# Redesigning a minibinder for an HMA domain, edit by edit

The target is an HMA domain-containing protein from a Methylococcaceae bacterium. Domains of this family are best known for binding metal ions. Every structure and every outcome below was computed, not measured, so each effect on binding is a prediction.

Target sequence: MTQSATFIVTGMKCGGCEKNVIQKLTALEGVISAVADYKEHYVSIEFKPEIIEIDDLEDAIIAAGFGVE

The starting design is a 92-residue minibinder.

Starting binder sequence: SGSIEMFPDPKKNMIYLIAKNEKEPVRLAMRTSELLIDEIKKQTGVTLSSSDVKVVILFNEITGENFIHFKFRKPVKLTESIAKKVLKLVQQ

Predicted starting complex, target first:
């Protein structure tokens, strides 16, 4: 089962930040794909909710150095 | 226009918004968060900042619905009155 979650994210300043957070998220078990947009201030993630929880996704974004509102 | 519904869940300290066929769910979520902060202050006296509101948008590809969750980092008295008032403002 696939679910999509979108987080409002602060602190991404360029395309390099987008690639970095995407790489960290897609390395997680249960994450299928991730999209980041620093201009529109979001990260959107497709994931398997039976494997990874929304709180773990948020924690990974924070661990990458960004704020989650 | 597409359908928009809003529901308080006071036990979870949350309000959620269901928006079908919404093309700009992030912008809707950000605007709704601001309206919720204002209305909560008006009805309850509790002052919140944007950092006090956690926003998560869940999209269901089968139904085309965006389930937008607003969880408050401080206890707030969430009522149907707040939800109904903000829903009306979002639809303007």
């Amino acid at each position: 089962m696939t679910q999509s979650a979108t987080f409002i994210v602060t602190g991404m300043k360029c395309g390099g930040c987008e690639k970095n957070v995407i790489q960290k998220l897609t390395a997680l078990e249960g994450v299928i794909s991730a999209v980041a947009d620093y201009k529109e201030h979001y990260v959107s993630i497709e994931f398997k909710p039976e494997i990874i929880e929304i709180d773990d996704l948020e924690d990974a974004i924070i661990a990458a150095g960004f704020g989650v509102e | 226009s597409g359908s928009i519904e809003m529901f308080p869940d006071p036990k979870k300290n949350m309000i959620y918004l269901i928006a079908k066929n919404e093309k700009e769910p992030v912008r809707l979520a950000m605007r709704t968060s601001e309206l919720l902060i204002d209305e909560i202050k008006k009805q309850t006296g509790v002052t919140l900042s944007s950092s006090d509101v956690k926003v998560v948008i869940l999209f269901n590809e089968i139904t085309g619905e965006n389930f937008i969750h607003f969880k408050f980092r401080k206890p707030v008295k969430l009522t149907e009155s707040i939800a109904k008032k903000v829903l009306k403002l979002v639809q303007q």

Two parts of this binder face the target. Its strand 3 runs alongside a target strand, with backbone-to-backbone hydrogen bonds from V55 to the target's E69, from I57 to T6 and from F59 to S4. Side chains on the same strand add to this: V55 lies against I8, V56 against F7, I57 against T6, and L58 against A5 and I54, while K54 forms a salt bridge with E58. On helix 1, V26 covers the target's Y42 and M30 covers I8. One spot looks awkward: the binder's E61, in a loop, sits near the target's E46, and both are negatively charged.

Each candidate below changes the best design so far, called the baseline.

## 1. I57->A/L58->E

The binder was changed by I57->A/L58->E, and the predicted consequence for binding was impairment. Both residues sit mid-strand. In the baseline, I57 rested against the target's T6 and L58 against A5 and I54. The new complex was not modelled reliably enough to read its contacts. A likely reason is that alanine offers less surface, and glutamate puts a charge where L58 had met greasy A5 and I54. The baseline stayed as it was.

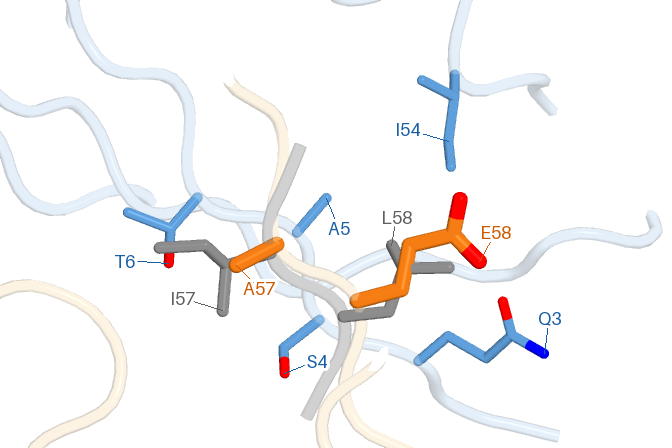
Close-up of I57->A/L58->E near the target's T6, A5 and I54, with the old side chains in gray, the new ones in orange and the target's residues in blue. These views use one predicted model apiece and draw its polar contacts as dashes; only those that persist from model to model count as bonds in the text.

## 2. V26->S/E61->W/R73->A

Binding after V26->S/E61->W/R73->A was predicted to be worse than that of the baseline. V26, on helix 1, had covered the target's Y42. E61 had faced the like charge of E46, and R73, in a loop, had made only loose contact with E58, V68 and E69. The model could not place the edited interface with confidence. Serine is smaller and more polar than valine, so it probably covers Y42 less well, and losing R73 removes a positive charge near two glutamates. Which edit mattered most is unknown, and none was kept.

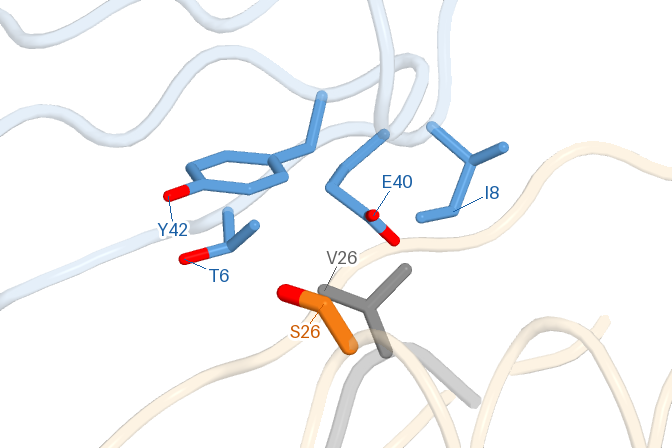
Close-up of V26->S beside the target's Y42, I8, T6 and E40.

## 3. V53->I/I57->K

V53->I/I57->K, applied to this binder, was predicted to yield a looser binder of the target. V53 begins strand 3 and had only a glancing contact with the target's E69, so its swap for a slightly larger residue looks mild. I57 had both a backbone hydrogen bond and side-chain contact with T6. No dependable contacts could be read for the new pair. Lysine's charge may suit this spot poorly, since T6 offers it no opposite charge. The baseline was unchanged.

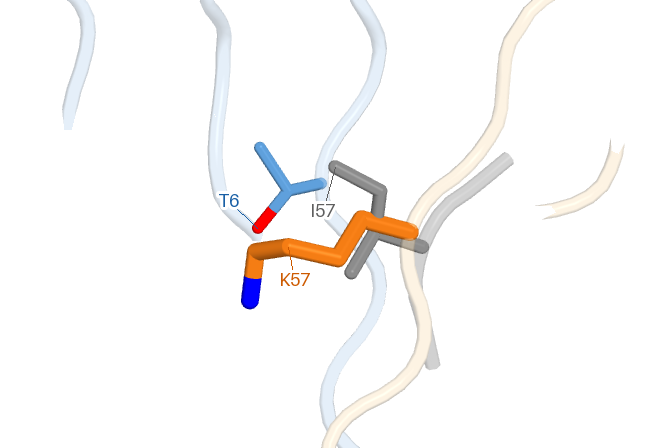
Close-up of I57->K next to the target's T6.

## 4. V53->H/V55->S/I57->W

The binder was changed by V53->H/V55->S/I57->W, with impaired binding as the predicted result. All three positions are on strand 3. V55 had lain against the target's I8 and bonded through its backbone to E69, while I57 had met T6. Again the modelled pose was too uncertain to show what replaced those contacts. Serine gives I8 a smaller, more polar partner, and tryptophan is far bulkier than isoleucine, so either could have disturbed the strand's fit. The edits were dropped.

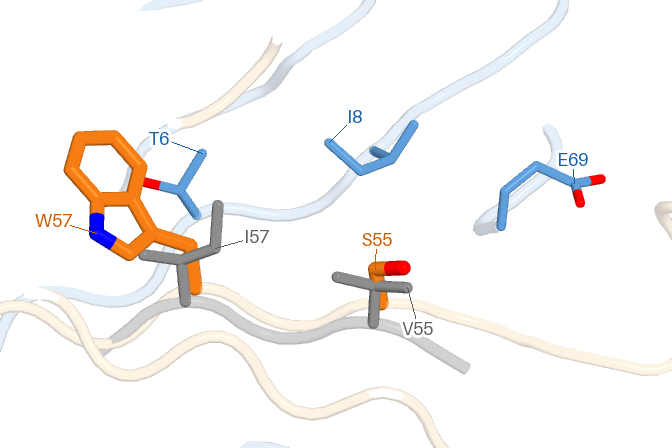
Close-up of V55->S/I57->W around the target's I8, E69 and T6.

## 5. V26->E/I57->A/L58->W

After V26->E/I57->A/L58->W, binding was predicted to be worse than the baseline's. The edits reached both halves of the interface: V26 on the helix, over the target's Y42, and I57 and L58 on the strand, against T6 and against A5 and I54. The new contacts could not be resolved. Glutamate adds a negative charge in place of a greasy contact, and alanine shrinks another, which together may outweigh anything tryptophan offered. The trial cannot judge tryptophan alone. The baseline carried on.

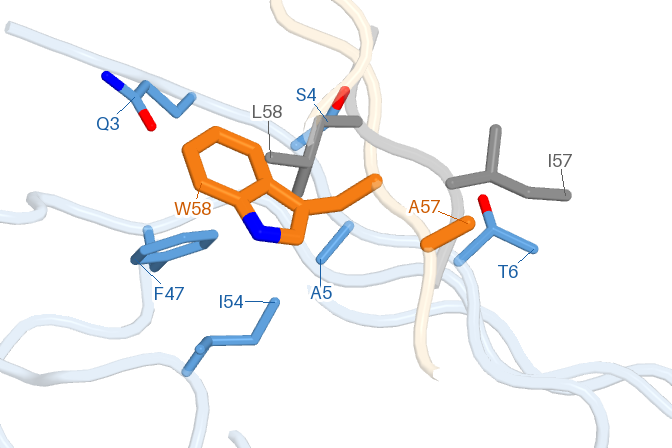
Close-up of L58->W/I57->A near the target's A5, I54 and T6.

## 6. M30->K/S51->K

M30->K/S51->K, applied to this binder, was predicted to yield a far tighter binder of the target. M30, on helix 1, had rested against the target's I8. K30 kept that contact and added a side-chain hydrogen bond to the backbone of E40. In a loop, S51 had no steady contact, and K51 gained only a slight one with E69. Lysine's long chain can plausibly cover I8 while its charged end finds a polar partner. The two edits were not separated, and both joined the baseline.

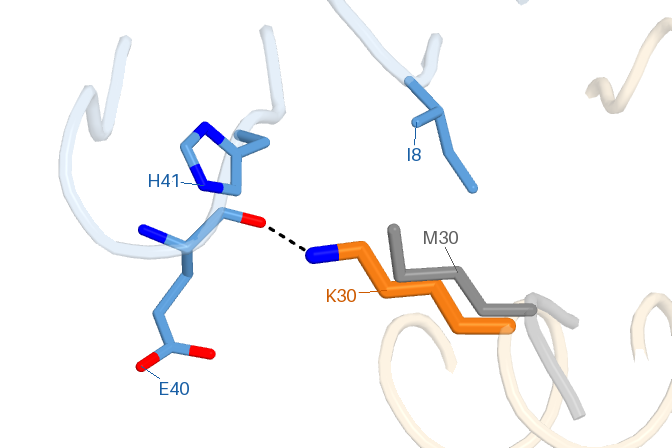
Close-up of M30->K beside the target's I8, E40 and H41.

## 7. I57->V/L58->V

The binder was changed by I57->V/L58->V, and what followed for predicted binding was a large impairment. These are gentle swaps on paper, since all the residues are greasy. Yet I57 had been in contact with the target's T6, and L58 with A5 and I54. The model gave no clear view of the new contacts. Valine is smaller than either original residue, so the strand may have filled its side of the interface less completely. The baseline kept I57 and L58.

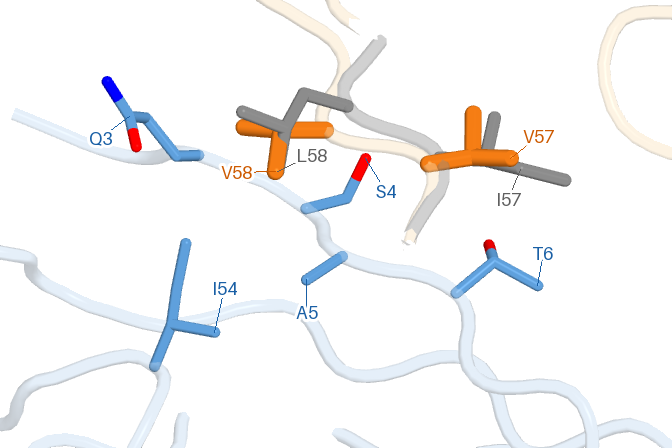
Close-up of L58->V/I57->V near the target's A5, I54 and T6.

## 8. K20->L/S33->K

Binding after K20->L/S33->K was predicted to be far better than that of the baseline. S33, on helix 1, had no steady contact with the target, whereas K33 formed a salt bridge with E69. K20, on strand 2, touched nothing on the target before or after becoming leucine. Elsewhere, the binder's K54 came to rest against V68. The new pairing of opposite charges is the most visible reason for the gain, though the effect of L20 was not tested separately. Both edits were carried forward.

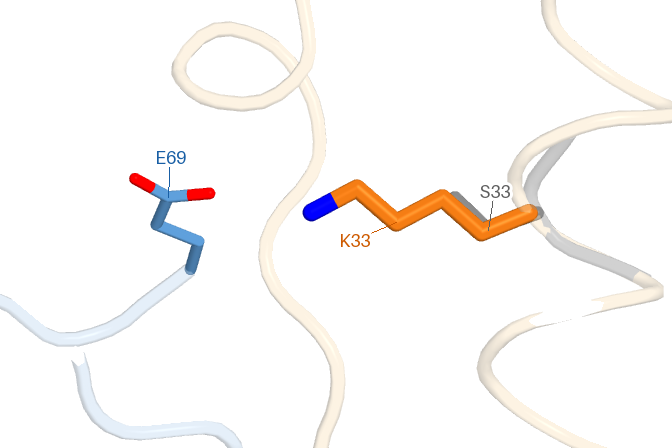
Close-up of S33->K facing the target's E69.

## 9. I57->V/L58->A

I57->V/L58->A, applied to this binder, was predicted to yield a much looser binder of the target. As before, I57 had contacted the target's T6 through both backbone and side chain, and L58 had covered A5 and I54. The altered interface could not be modelled with confidence. Both replacements are smaller, alanine especially, so lost greasy surface is a reasonable explanation. The share owed to each edit remains open, and the baseline did not change.

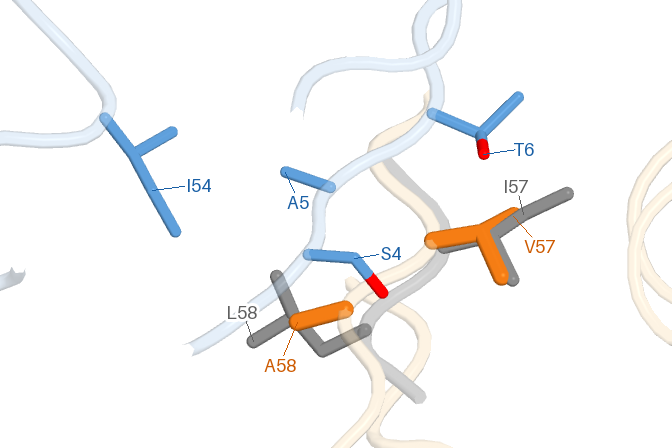
Close-up of I57->V/L58->A near the target's T6, A5 and I54.

## 10. L58->Y/E61->K/I68->F

The binder was changed by L58->Y/E61->K/I68->F, and the predicted consequence was enhanced binding. Y58 stayed against the target's A5 and I54, just as L58 had. E61, which had no steady contact in this baseline, became K61 and formed a salt bridge with E46. On strand 4, residue 68 made no steady contact with the target in either form. Reversing the charge opposite E46 is the clearest visible change, but the three edits came as a set. All three entered the baseline.

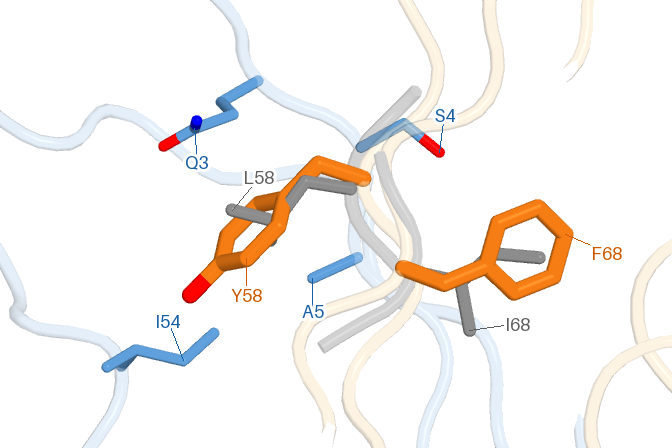
Close-up of L58->Y/I68->F, with the target's A5, I54, S4 and Q3.

## 11. K33->A/I57->V

Binding after K33->A/I57->V was predicted to be far worse than that of the baseline. On helix 1, A33 could no longer form the salt bridge that K33 had made with the target's E69. On strand 3, V57 kept the backbone hydrogen bond to T6 but lost the side-chain contact. Alanine has no charge to offer E69, and valine is a little smaller than isoleucine, so both losses make chemical sense. Their separate weights are unknown. The baseline held.

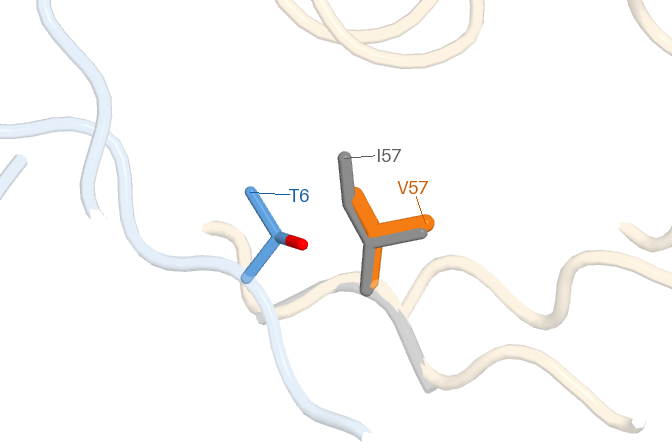
Close-up of I57->V beside the target's T6.

## 12. R27->G/K30->R/K33->F

R27->G/K30->R/K33->F, applied to this binder, was predicted to yield a far looser binder of the target. All three edits are on helix 1. G27 lost a slight contact with E40, and F33 lost the salt bridge with E69. R30 bonded to the backbone of both E40 and H41 and lay against H41, but it no longer covered I8. Extra hydrogen bonding evidently did not make up for the rest, perhaps because two positive charges had gone. None of these edits was kept.

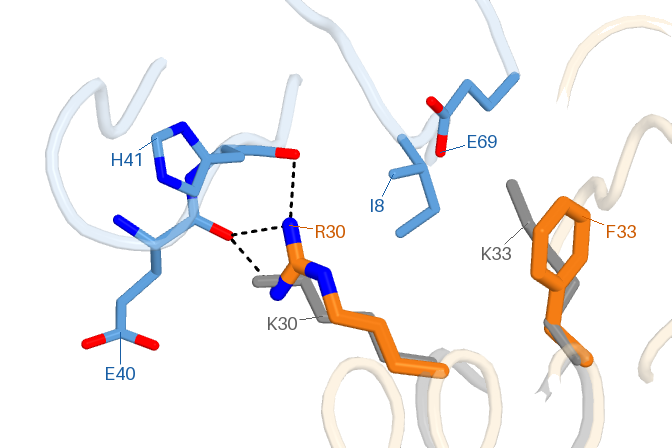
Close-up of K30->R/K33->F near the target's I8, E40, H41 and E69.

## 13. K30->R/I57->A

The binder was changed by K30->R/I57->A, and the prediction was a large impairment of binding. R30 reached the backbone of the target's E40 and H41, where K30 had reached only E40, but contact with I8 disappeared. A57 kept its backbone hydrogen bond to T6 without the side-chain contact. Both edits therefore gave up side-chain packing, which may be the common cause. The trial does not say which loss cost more, and the baseline stood.

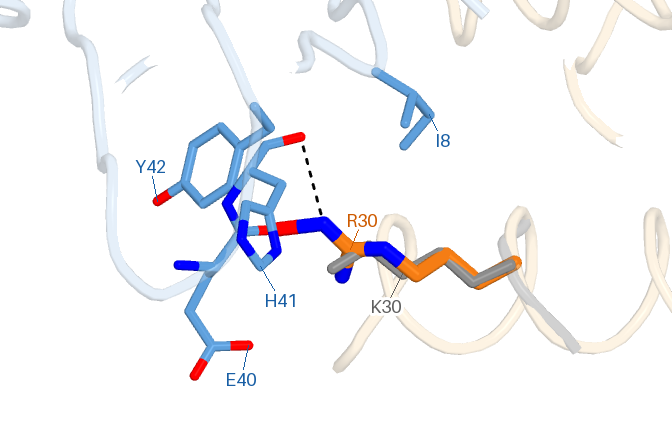
Close-up of K30->R around the target's I8, E40, H41 and Y42.

## 14. K54->E/V55->A

Binding after K54->E/V55->A was predicted to be about on par with that of the baseline. On strand 3, K54 had formed a salt bridge with the target's E58. E54 put a like charge there instead, while still touching V68 and E69. A55 kept V55's contact with I8 and its backbone hydrogen bond to E69. Swapping attraction for repulsion would normally look costly, and the contacts do not explain why the total barely moved. With no gain to show, the edits were left out.

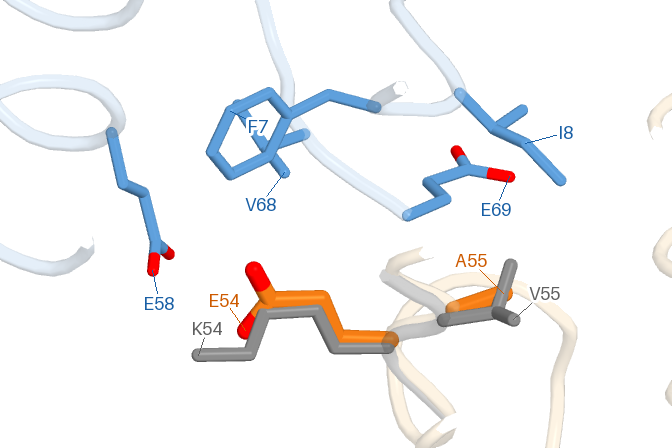
Close-up of K54->E/V55->A near the target's E58, V68, E69 and I8.

## 15. V26->N/K30->M

V26->N/K30->M, applied to this binder, was predicted to yield a far looser binder of the target. N26 still lay against Y42, though asparagine is more polar than valine. M30, the residue the starting design had here, still covered I8 but lost the hydrogen bond to the backbone of E40. Methionine cannot replace lysine's charged, hydrogen-bonding end, which probably accounts for part of the drop. The baseline retained V26 and K30.

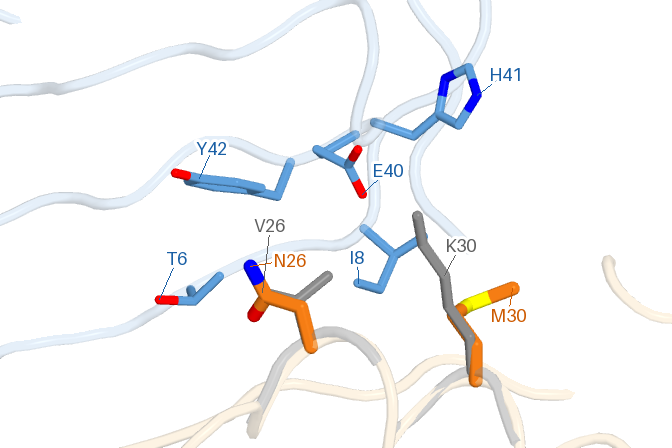
Close-up of V26->N/K30->M near the target's Y42, I8 and E40.

## 16. V26->M/F59->A/K61->R

The binder was changed by V26->M/F59->A/K61->R, and strongly impaired binding was the predicted result. Several contacts survived: R61 kept the salt bridge with the target's E46, and A59 kept the backbone hydrogen bond to S4. M26 touched I8 as well as Y42, while K30 lost its contact with I8 and K33 gained one with E69. The larger methionine may have crowded K30 out, but the contacts do not fully explain so large a drop. The baseline was not replaced.

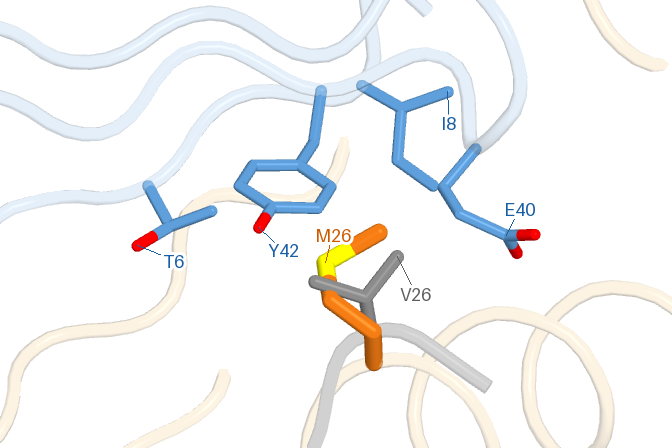
Close-up of V26->M near the target's Y42, I8, T6 and E40.

## The best design

The overall best is the design from candidate 10, predicted to bind far better than the starting one. It carries K20->L, M30->K, S33->K, S51->K, L58->Y, E61->K and I68->F.

Final binder sequence: SGSIEMFPDPKKNMIYLIALNEKEPVRLAKRTKELLIDEIKKQTGVTLSSKDVKVVIYFNKITGENFFHFKFRKPVKLTESIAKKVLKLVQQ

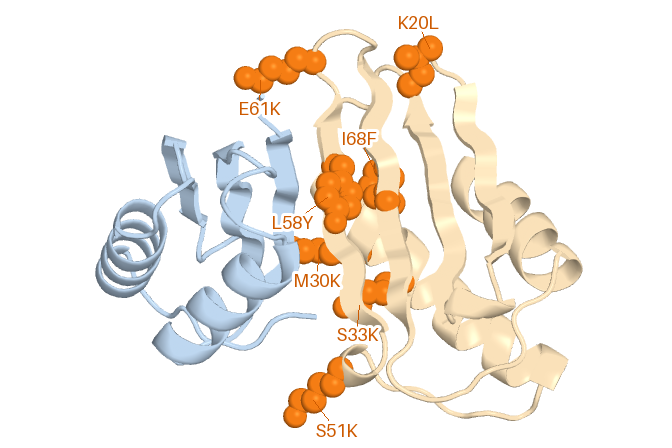
The whole final complex, with the target in pale blue, the binder in pale orange and the side chains that differ from the start as orange spheres.

## What this target wants from a binder

The predictions favor a greasy strand flanked by positive charges. At strand position 57, they favor isoleucine against T6: alanine, valine, lysine and tryptophan all appeared in losing candidates, though always alongside other edits. Keeping the backbone hydrogen bond was not enough in the two losing candidates where it could still be seen. Position 58 needs a side chain that covers A5 and I54. Leucine did this, and tyrosine did it in a better-ranked set, while glutamate, valine, alanine and tryptophan fell short, each paired with a change at 57.

On the helix, the predictions favor valine at 26, over Y42, with serine, glutamate, asparagine and methionine all in losing sets. Position 30 favors lysine, which covers I8 and also bonds to the backbone of E40. Methionine managed only the first, and arginine only the second.

The target's glutamates reward positive charge in places: lysine at 33 for E69, and lysine at 61 for E46, where arginine kept the same salt bridge. Position 54 is a caution, because reversing its charge beside E58 cost little when combined with V55->A. What to avoid, on these predictions, is trimming the strand's central side chains, putting charge at 57, or giving up the helix lysines.